# A minibinder and its interface with a DUF4130 protein

The target is a DUF4130 domain-containing protein from Euryarchaeota: MRVPDDYCRYLVMHAKSSERLLARTEGLTALDLEVSTSPEAVSLRRMVYAVMSEVHRMKAFVRLRPLGDRVLWGYMKPRHKIGEHTSEHFARRNPGTIIVLGNGAESWTAFFRQDRMMRIHGAGLNETLDRLKSALKISEEEKGADAEGARANAQDIDDIWQTYYDSQYCPERKNLQAFRQRMPARDQEAAGLQLMQKKREMTLEDFRQQ

The starting minibinder has 65 residues: NDDEDDEDFSPEDLEGLDELMEFIEEDGPSYGFDFSGFTRQDIKEFLREMGMSPKTFLELLKSFQ

Backbone model:
């Protein structure tokens, strides 16, 4: 992983970000951070990498589920302040669709169309989704049918993720160790994968067909 | 035609749109809203696509807090 030219953007997202932290970057280029062995540069570089790594993993593991035909939502409880950045990522890949990511404490809503981005940081995920259902007038019949189909699809996707985790855990210890290094338990919990440990019945092949 | 863009909006909706734009511009950043680059016309098109009145959207935005 390489320190990007805009590395300060990632430092701002770090859970321990502060004005004092950002002041330490004055006069330090991305190259300085990349190559320096000073304790300060090493510390800053590690913080940049921690944020970039979490963003990369959330983009890979967040599961988008439909709510009606205009909203895609996903559970996400990140350690770093990456909610806005991650929701923007999904909004750009789904132009004209409202993206809602979040958890019990907060949510990030993004909508992208024609190089314009709408961003909202707000209340918990379920509360936000309930308000969107009301505002978009998603009917009880459509809600039931879409919710049932969405829950079935989401259940299938969640089961595939559980199968992937269990397969990495069961078959070989090297595979489990590599999986844990690439996907720490906190990132699994942040993406809603903690239920994987309660079901250990599925195969890796089901995951790879995604 | 400029007036053609407003035909689908009642006088109440147009008043609501003005109120919405004022809220977005004055209070938006402090509420964690960022509508970078969205003009009044862009918001009208968004609301039309979503089937949502300006007042309903304003209430939604306020409820996110």
């Amino acid at each position: 992983m390489r320190v990007p030219d805009d590395y300060c953007r990632y430092l701002v997202m770090h859970a321990k970000s502060s004005e004092r932290l950002l002041a330490r970057t004055e006069g330090l280029t991305a190259l300085d951070l990349e190559v320096s062995t000073s304790p300060e540069a090493v510390s800053l570089r590690r913080m940049v990498y921690a944020v970039m790594s979490e963003v990369h993993r959330m983009k890979a593991f967040v599961r988008l589920r439909p709510l009606g035909d205009r909203v895609l939502w996903g559970y996400m409880k990140p350690r770093h302040k990456i909610g806005e950045h991650t929701s923007e990522h999904f909004a750009r890949r789904n132009p004209g669709t409202i993206i809602v990511l979040g958890n019990g404490a907060e949510s990030w809503t993004a909508f992208f169309r024609q190089d314009r981005m709408m961003r909202i940081h707000g209340a918990g995920l379920n509360e936000t989704l309930d308000r969107l259902k009301s505002a978009l007038k998603i009917s009880e019949e459509e809600k039931g049918a879409d919710a049932e189909g969405a829950r079935a699809n989401a259940q299938d996707i969640d089961d595939i993720w559980q199968t992937y985790y269990d397969s990495q855990y069961c078959p070989e210890r090297k595979n489990l160790q590599a999986f844990r290094q690439r996907m720490p338990a906190r990132d699994q919990e942040a993406a809603g994968l903690q239920l994987m440990q309660k079901k250990r019945e599925m195969t890796l092949e089901d995951f790879r067909q995604q | 035609n400029d007036d053609e863009d407003d035909e689908d909006f009642s006088p109440e909706d147009l008043e609501g749109l003005d109120e919405l734009m004022e809220f977005i511009e004055e209070d938006g950043p402090s509420y964690g809203f960022d509508f970078s680059g969205f003009t009044r016309q862009d918001i009208k098109e968004f609301l039309r696509e979503m089937g949502m009145s300006p007042k309903t959207f304003l209430e939604l935005l306020k409820s996110f807090q």

The target site centers on strands carrying Ile98, Phe111 and Arg116 through His121, bordered by loops and by a helix bearing Thr128, Arg131 and Leu136. All structures and binding effects here are computed rather than measured. Each variant adds one binder mutation to the template, the best design so far, and is compared with it.

## The binder's loop and third helix

Let's talk about Phe38 to Tyr, in the loop. The starting design has no reliable pose, so its contacts are unknown. Predicted binding hardly changes, and the template stays. The added hydroxyl leaves the pose unresolved.

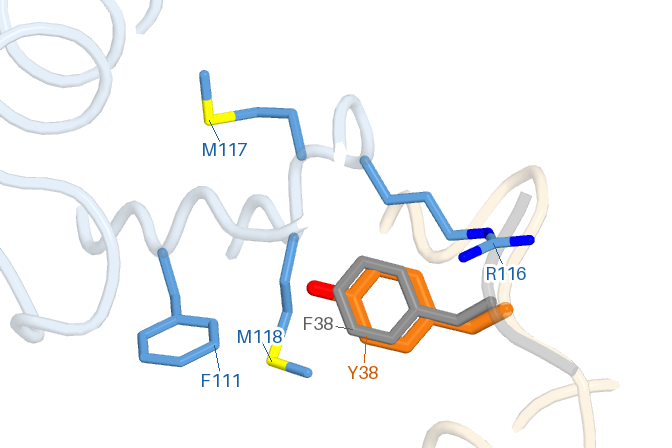
Phe38 to Tyr, with the old side chain gray, the new one orange, and target Phe111, Arg116, Met117 and Met118 blue. Dashes in these pictures mark polar contacts in a single prediction; the text counts only contacts that most of the models share.

For Phe64 to Tyr, in helix 3, predicted binding moves in neither direction, and the mutation is set aside. This variant does settle into a pose, with Tyr64 against target Ile120, Gly122 and Thr128 and a backbone hydrogen bond to Ala123, but these contacts bring no evident advantage.

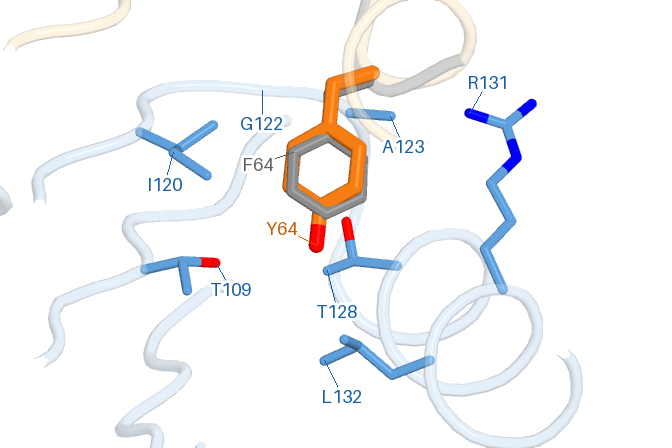
Phe64 to Tyr, with target Ile120, Gly122, Ala123 and Thr128.

Leu60 to Val, also in helix 3, reduces predicted target engagement. Neither design has a dependable pose to explain this, although valine is shorter and generally less suited to helices.

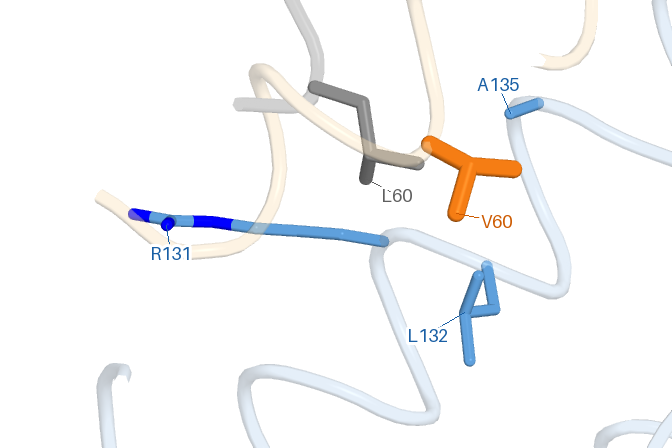
Leu60 to Val, with target Arg131, Leu132 and Ala135.

Consider Gly32 to Gln, in the loop. It is predicted to help binding greatly, and this variant becomes the template. The binder now has a defined pose, with the Gln32 backbone hydrogen-bonded to that of target His121. Glycine could make that bond too, so the benefit may come from restraining a flexible loop.

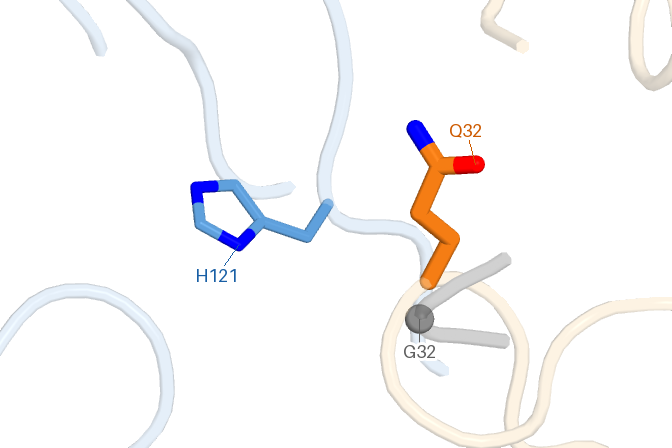
Gly32 to Gln, with target His121.

## Around target Phe111 and Arg116

Met50 to Tyr replaces a helix 2 residue nestled against target Arg70, Ile98, Phe111 and Leu136. The predicted direction for binding is downward. Tyrosine keeps those neighbors and hydrogen-bonds to the target backbone at Arg70, Gly96 and Ile98, but binder Asp42 loses its packing against target Arg116. Flexible methionine may fit this spot better than a rigid ring.

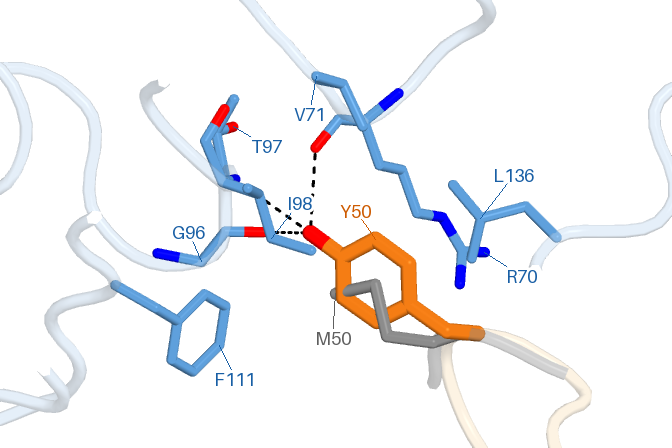
Met50 to Tyr, with target Arg70, Gly96, Ile98, Phe111 and Leu136.

Phe38 to Trp enlarges a loop ring resting on target Phe111, Arg116, Met117 and Met118. Predicted engagement improves, and Trp38 joins Gln32 in the template. Tryptophan covers the same residues, and its ring NH donates a hydrogen bond to the target's Met117 backbone. That bond and the broader ring probably outweigh two lost contacts: binder Gly37's backbone bond to target Arg116, and binder Phe46's packing against target Ile98.

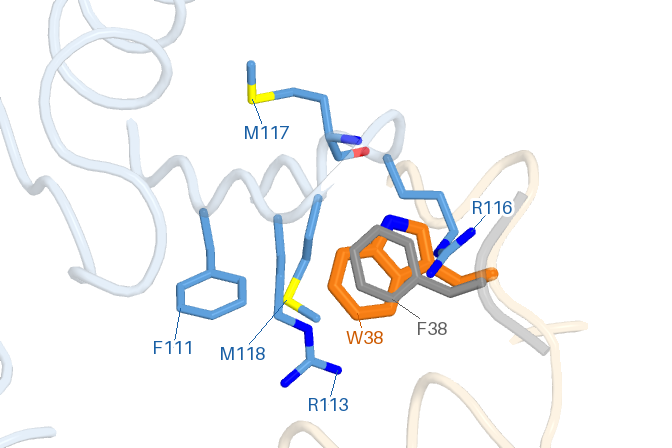
Phe38 to Trp, with target Phe111, Arg116, Met117 and Met118.

Take Gly37 to Ile, at a loop position that only grazes target Arg116. It is predicted to hurt binding badly, even though Ile37 lies against that arginine and bonds to it through its own backbone. Binder Asp34 now approaches the like-charged target Glu84, which may contribute. The loop may also need a bend that comes easily only to glycine.

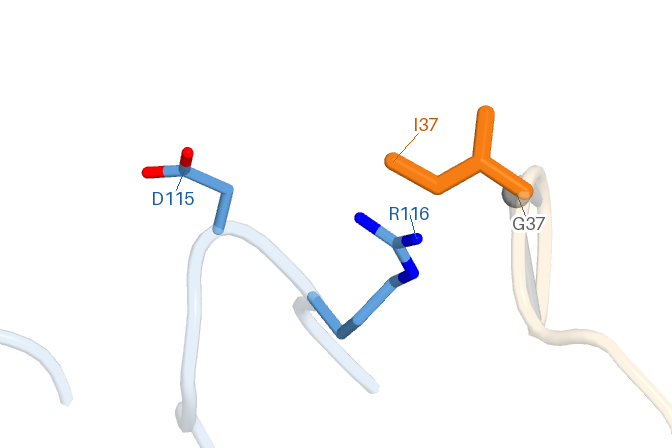
Gly37 to Ile, with target Asp115 and Arg116.

## The binder's helices

Ser63 to Asn alters a helix 3 residue that touches target Arg131 and hydrogen-bonds to it through both backbone and side chain. Predicted binding goes down. Asn63 keeps the contact but neither bond, suggesting that serine's short hydroxyl has the better geometry.

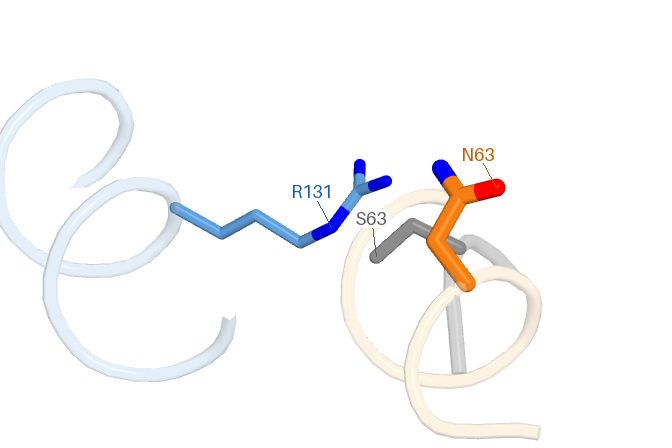
Ser63 to Asn, with target Arg131.

Phe46 to Glu puts a charge where helix 2 meets target Phe111 and Met118. Modelled engagement is sharply reduced, and the pose becomes uncertain. A carboxylate is costly to remove from water, and these nonpolar neighbors probably offer little in return.

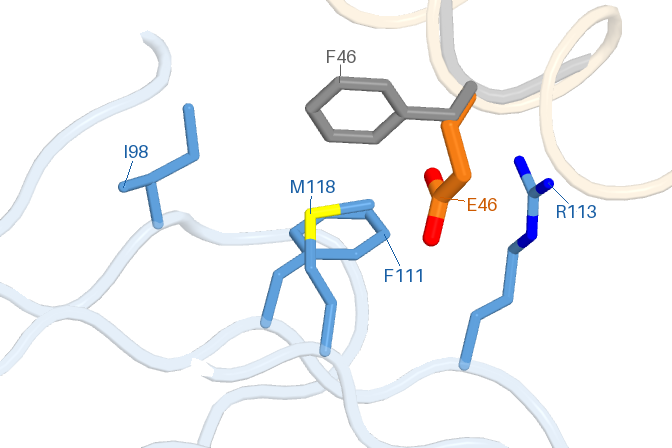
Phe46 to Glu, laid onto the earlier design's pose, with target Ile98, Phe111, Arg113 and Met118.

Let's turn to Phe64 to Ala, which removes a ring lying against target Ile120, Gly122 and Thr128. It leaves predicted binding about the same, so the template stands. Ala64 merely brushes target residues Ile120 through Ala123. New packing elsewhere may compensate, as binder Phe57 and Leu60 reach target Met118 and Ala135, respectively.

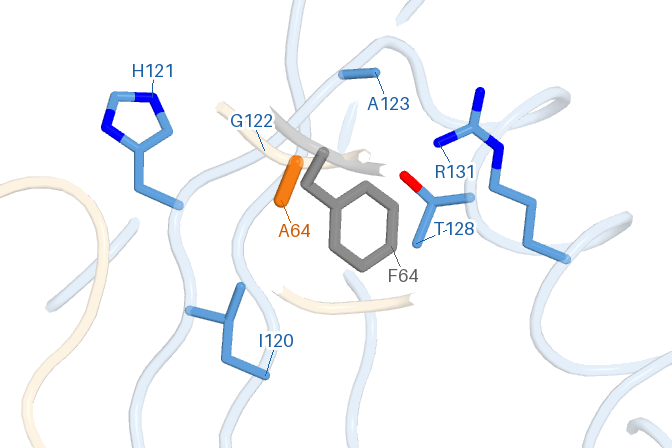
Phe64 to Ala, with target Ile120, His121, Gly122 and Ala123.

## Around target Met118

Phe35 to Trp enlarges a loop residue spanning target Met118 and Ile120. Predicted binding heads steeply downward. Trp35 retains only Met118, although binder Gly37 regains its backbone bond to target Arg116. The larger ring apparently cannot sit across both neighbors.

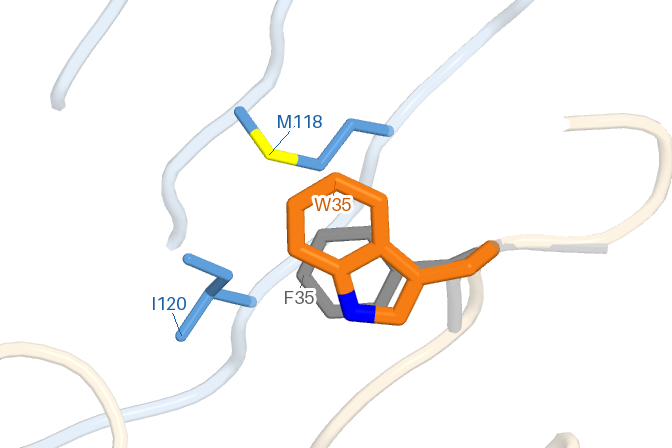
Phe35 to Trp, with target Met118 and Ile120.

Phe35 to Val puts a small, branched side chain over the same pair. Computed engagement is reduced relative to the template. Valine also loses target Ile120, probably for lack of reach, and a new contact between binder Phe57 and target Met118 does not make up the difference.

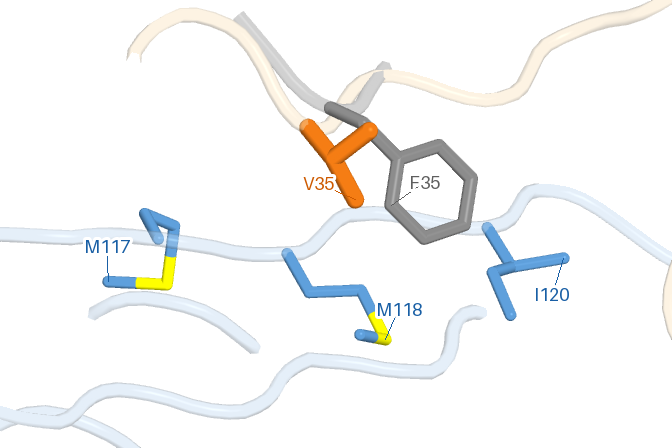
Phe35 to Val, with target Met117, Met118 and Ile120.

Now consider Phe46 to His, which offers target Phe111 and Met118 a smaller, more polar ring. It is expected to hurt binding severely, and no reliable pose emerges. Together with the glutamate variant, this suggests that the position needs hydrophobic bulk.

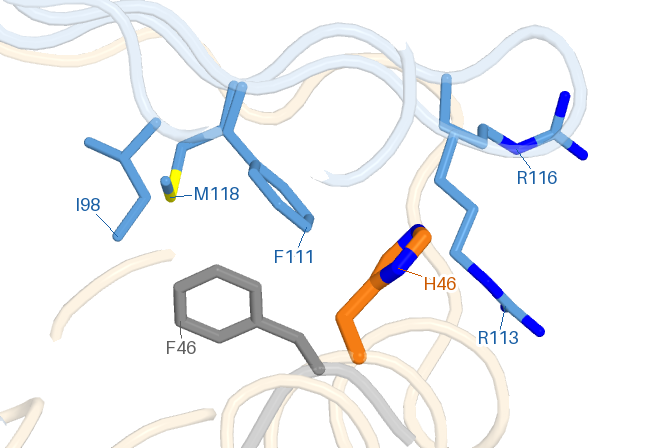
Phe46 to His, with target Ile98, Phe111 and Met118.

## Around target Ile120

Phe64 to Asn sets a short amide in place of the ring on target Ile120, Gly122 and Thr128. Predicted binding stays roughly level, and the template is unchanged. Asn64 touches only Gly122, and binder Glu45 loses its salt bridge to target Arg113. As with alanine, the ring appears dispensable.

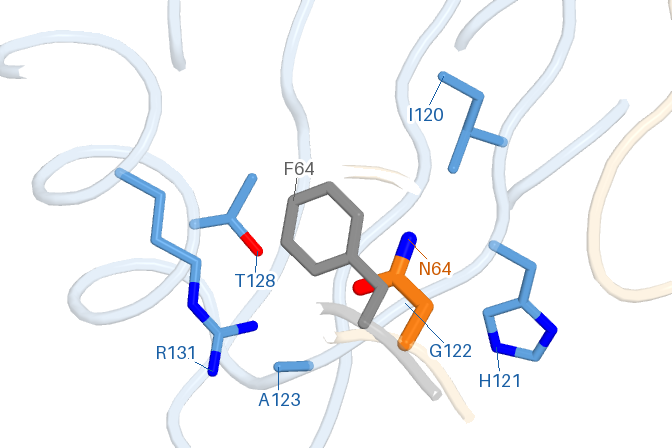
Phe64 to Asn, with target Ile120, Gly122 and Thr128.

Phe64 to Gln presents a longer amide to the same residues. Predicted engagement improves, and Gln64 enters the template. It rests against target Ile120 and Gly122 and hydrogen-bonds to Thr128 and the Ala123 backbone, while binder Phe57 gains contact with target Met118. Glutamine's length probably allows side-chain bonds that tyrosine, alanine and asparagine do not make.

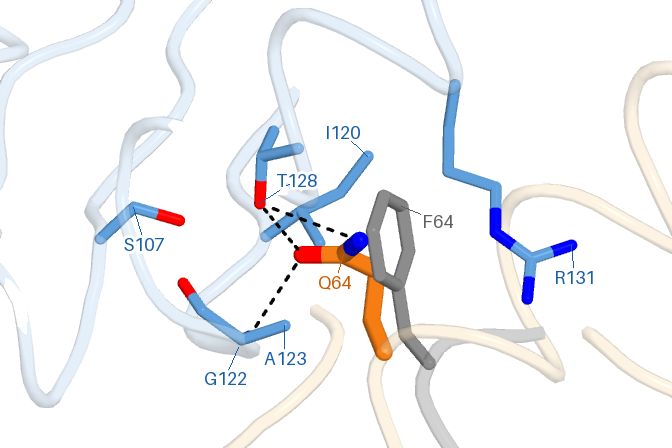
Phe64 to Gln, with target Ile120, Gly122, Ala123 and Thr128.

Let's look at Phe33 to Met, where the loop leans on target Ile120. It makes little difference to predicted binding and is not kept. Met33 only skims target Arg119 and Ile120, and binder Gln32 loses a side-chain bond to the target's His121 backbone. New packing of binder Leu60 against target Leu132 may offset this.

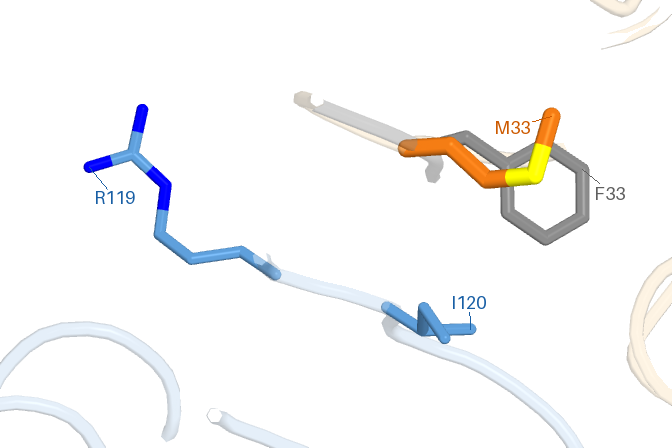
Phe33 to Met, with target Arg119 and Ile120.

Phe35 to Ile swaps the ring across target Met118 and Ile120 for a branched chain. The predicted direction for binding is downward. Ile35 finds no stable contact, and the pose shifts. Binder Ser30 takes over the backbone pairing with target His121, binder Gln32 moves to target Arg119, and binder Tyr31 replaces Phe33 on target Ile120. Phe35 may therefore help hold the loop in register.

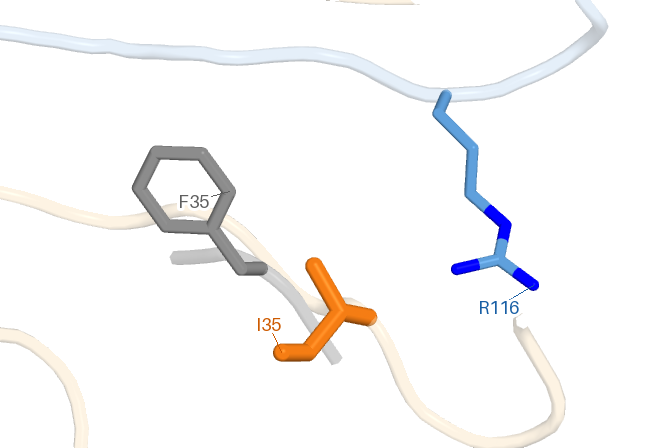
Phe35 to Ile, with the old binder laid onto the new pose and target Arg116 drawn.

## The whole interface

The best design carries Gly32 to Gln, Phe38 to Trp and Phe64 to Gln. It has a confidently modelled interface and is predicted to bind far better than the start.

Its sequence is: NDDEDDEDFSPEDLEGLDELMEFIEEDGPSYQFDFSGWTRQDIKEFLREMGMSPKTFLELLKSQQ

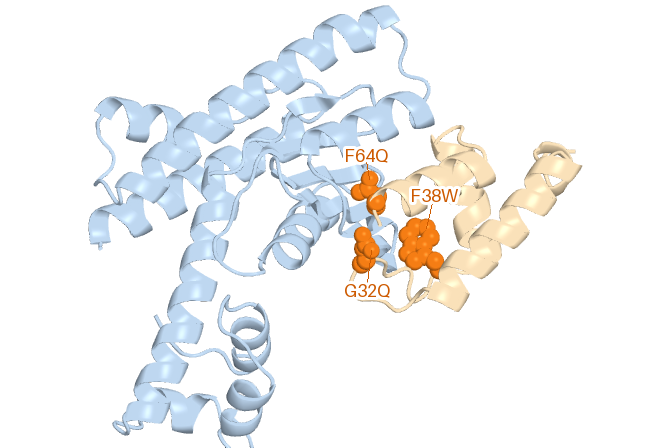
The final complex, with the target pale blue, the binder pale orange and side chains that differ from the start as orange spheres.

The predictions favor a binder loop that pairs with the target's strand, backbone to backbone: Gln32 with target His121, and Asp34 with target Arg119. They also favor closely fitted hydrophobic side chains over target Phe111, Met118 and Ile120. That means phenylalanine at binder positions 35 and 46, flexible methionine at 50, and tryptophan at 38, where it adds a hydrogen bond. At the edge, glutamine is preferred at 64, while 33 accepts phenylalanine or methionine. Binder Asp34, Asp42 and Glu49 form salt bridges with target Arg119, Arg116 and Arg113, respectively, though no variant tests them.

The predictions disfavor polar residues at binder position 46, larger or branched replacements at 35, and isoleucine in place of Gly37. Tyrosine at 50, asparagine in place of Ser63 and, in the starting design, valine in place of Leu60 also lower predicted binding. Added contacts appear to pay only when the side chain also fits the available space and the local backbone.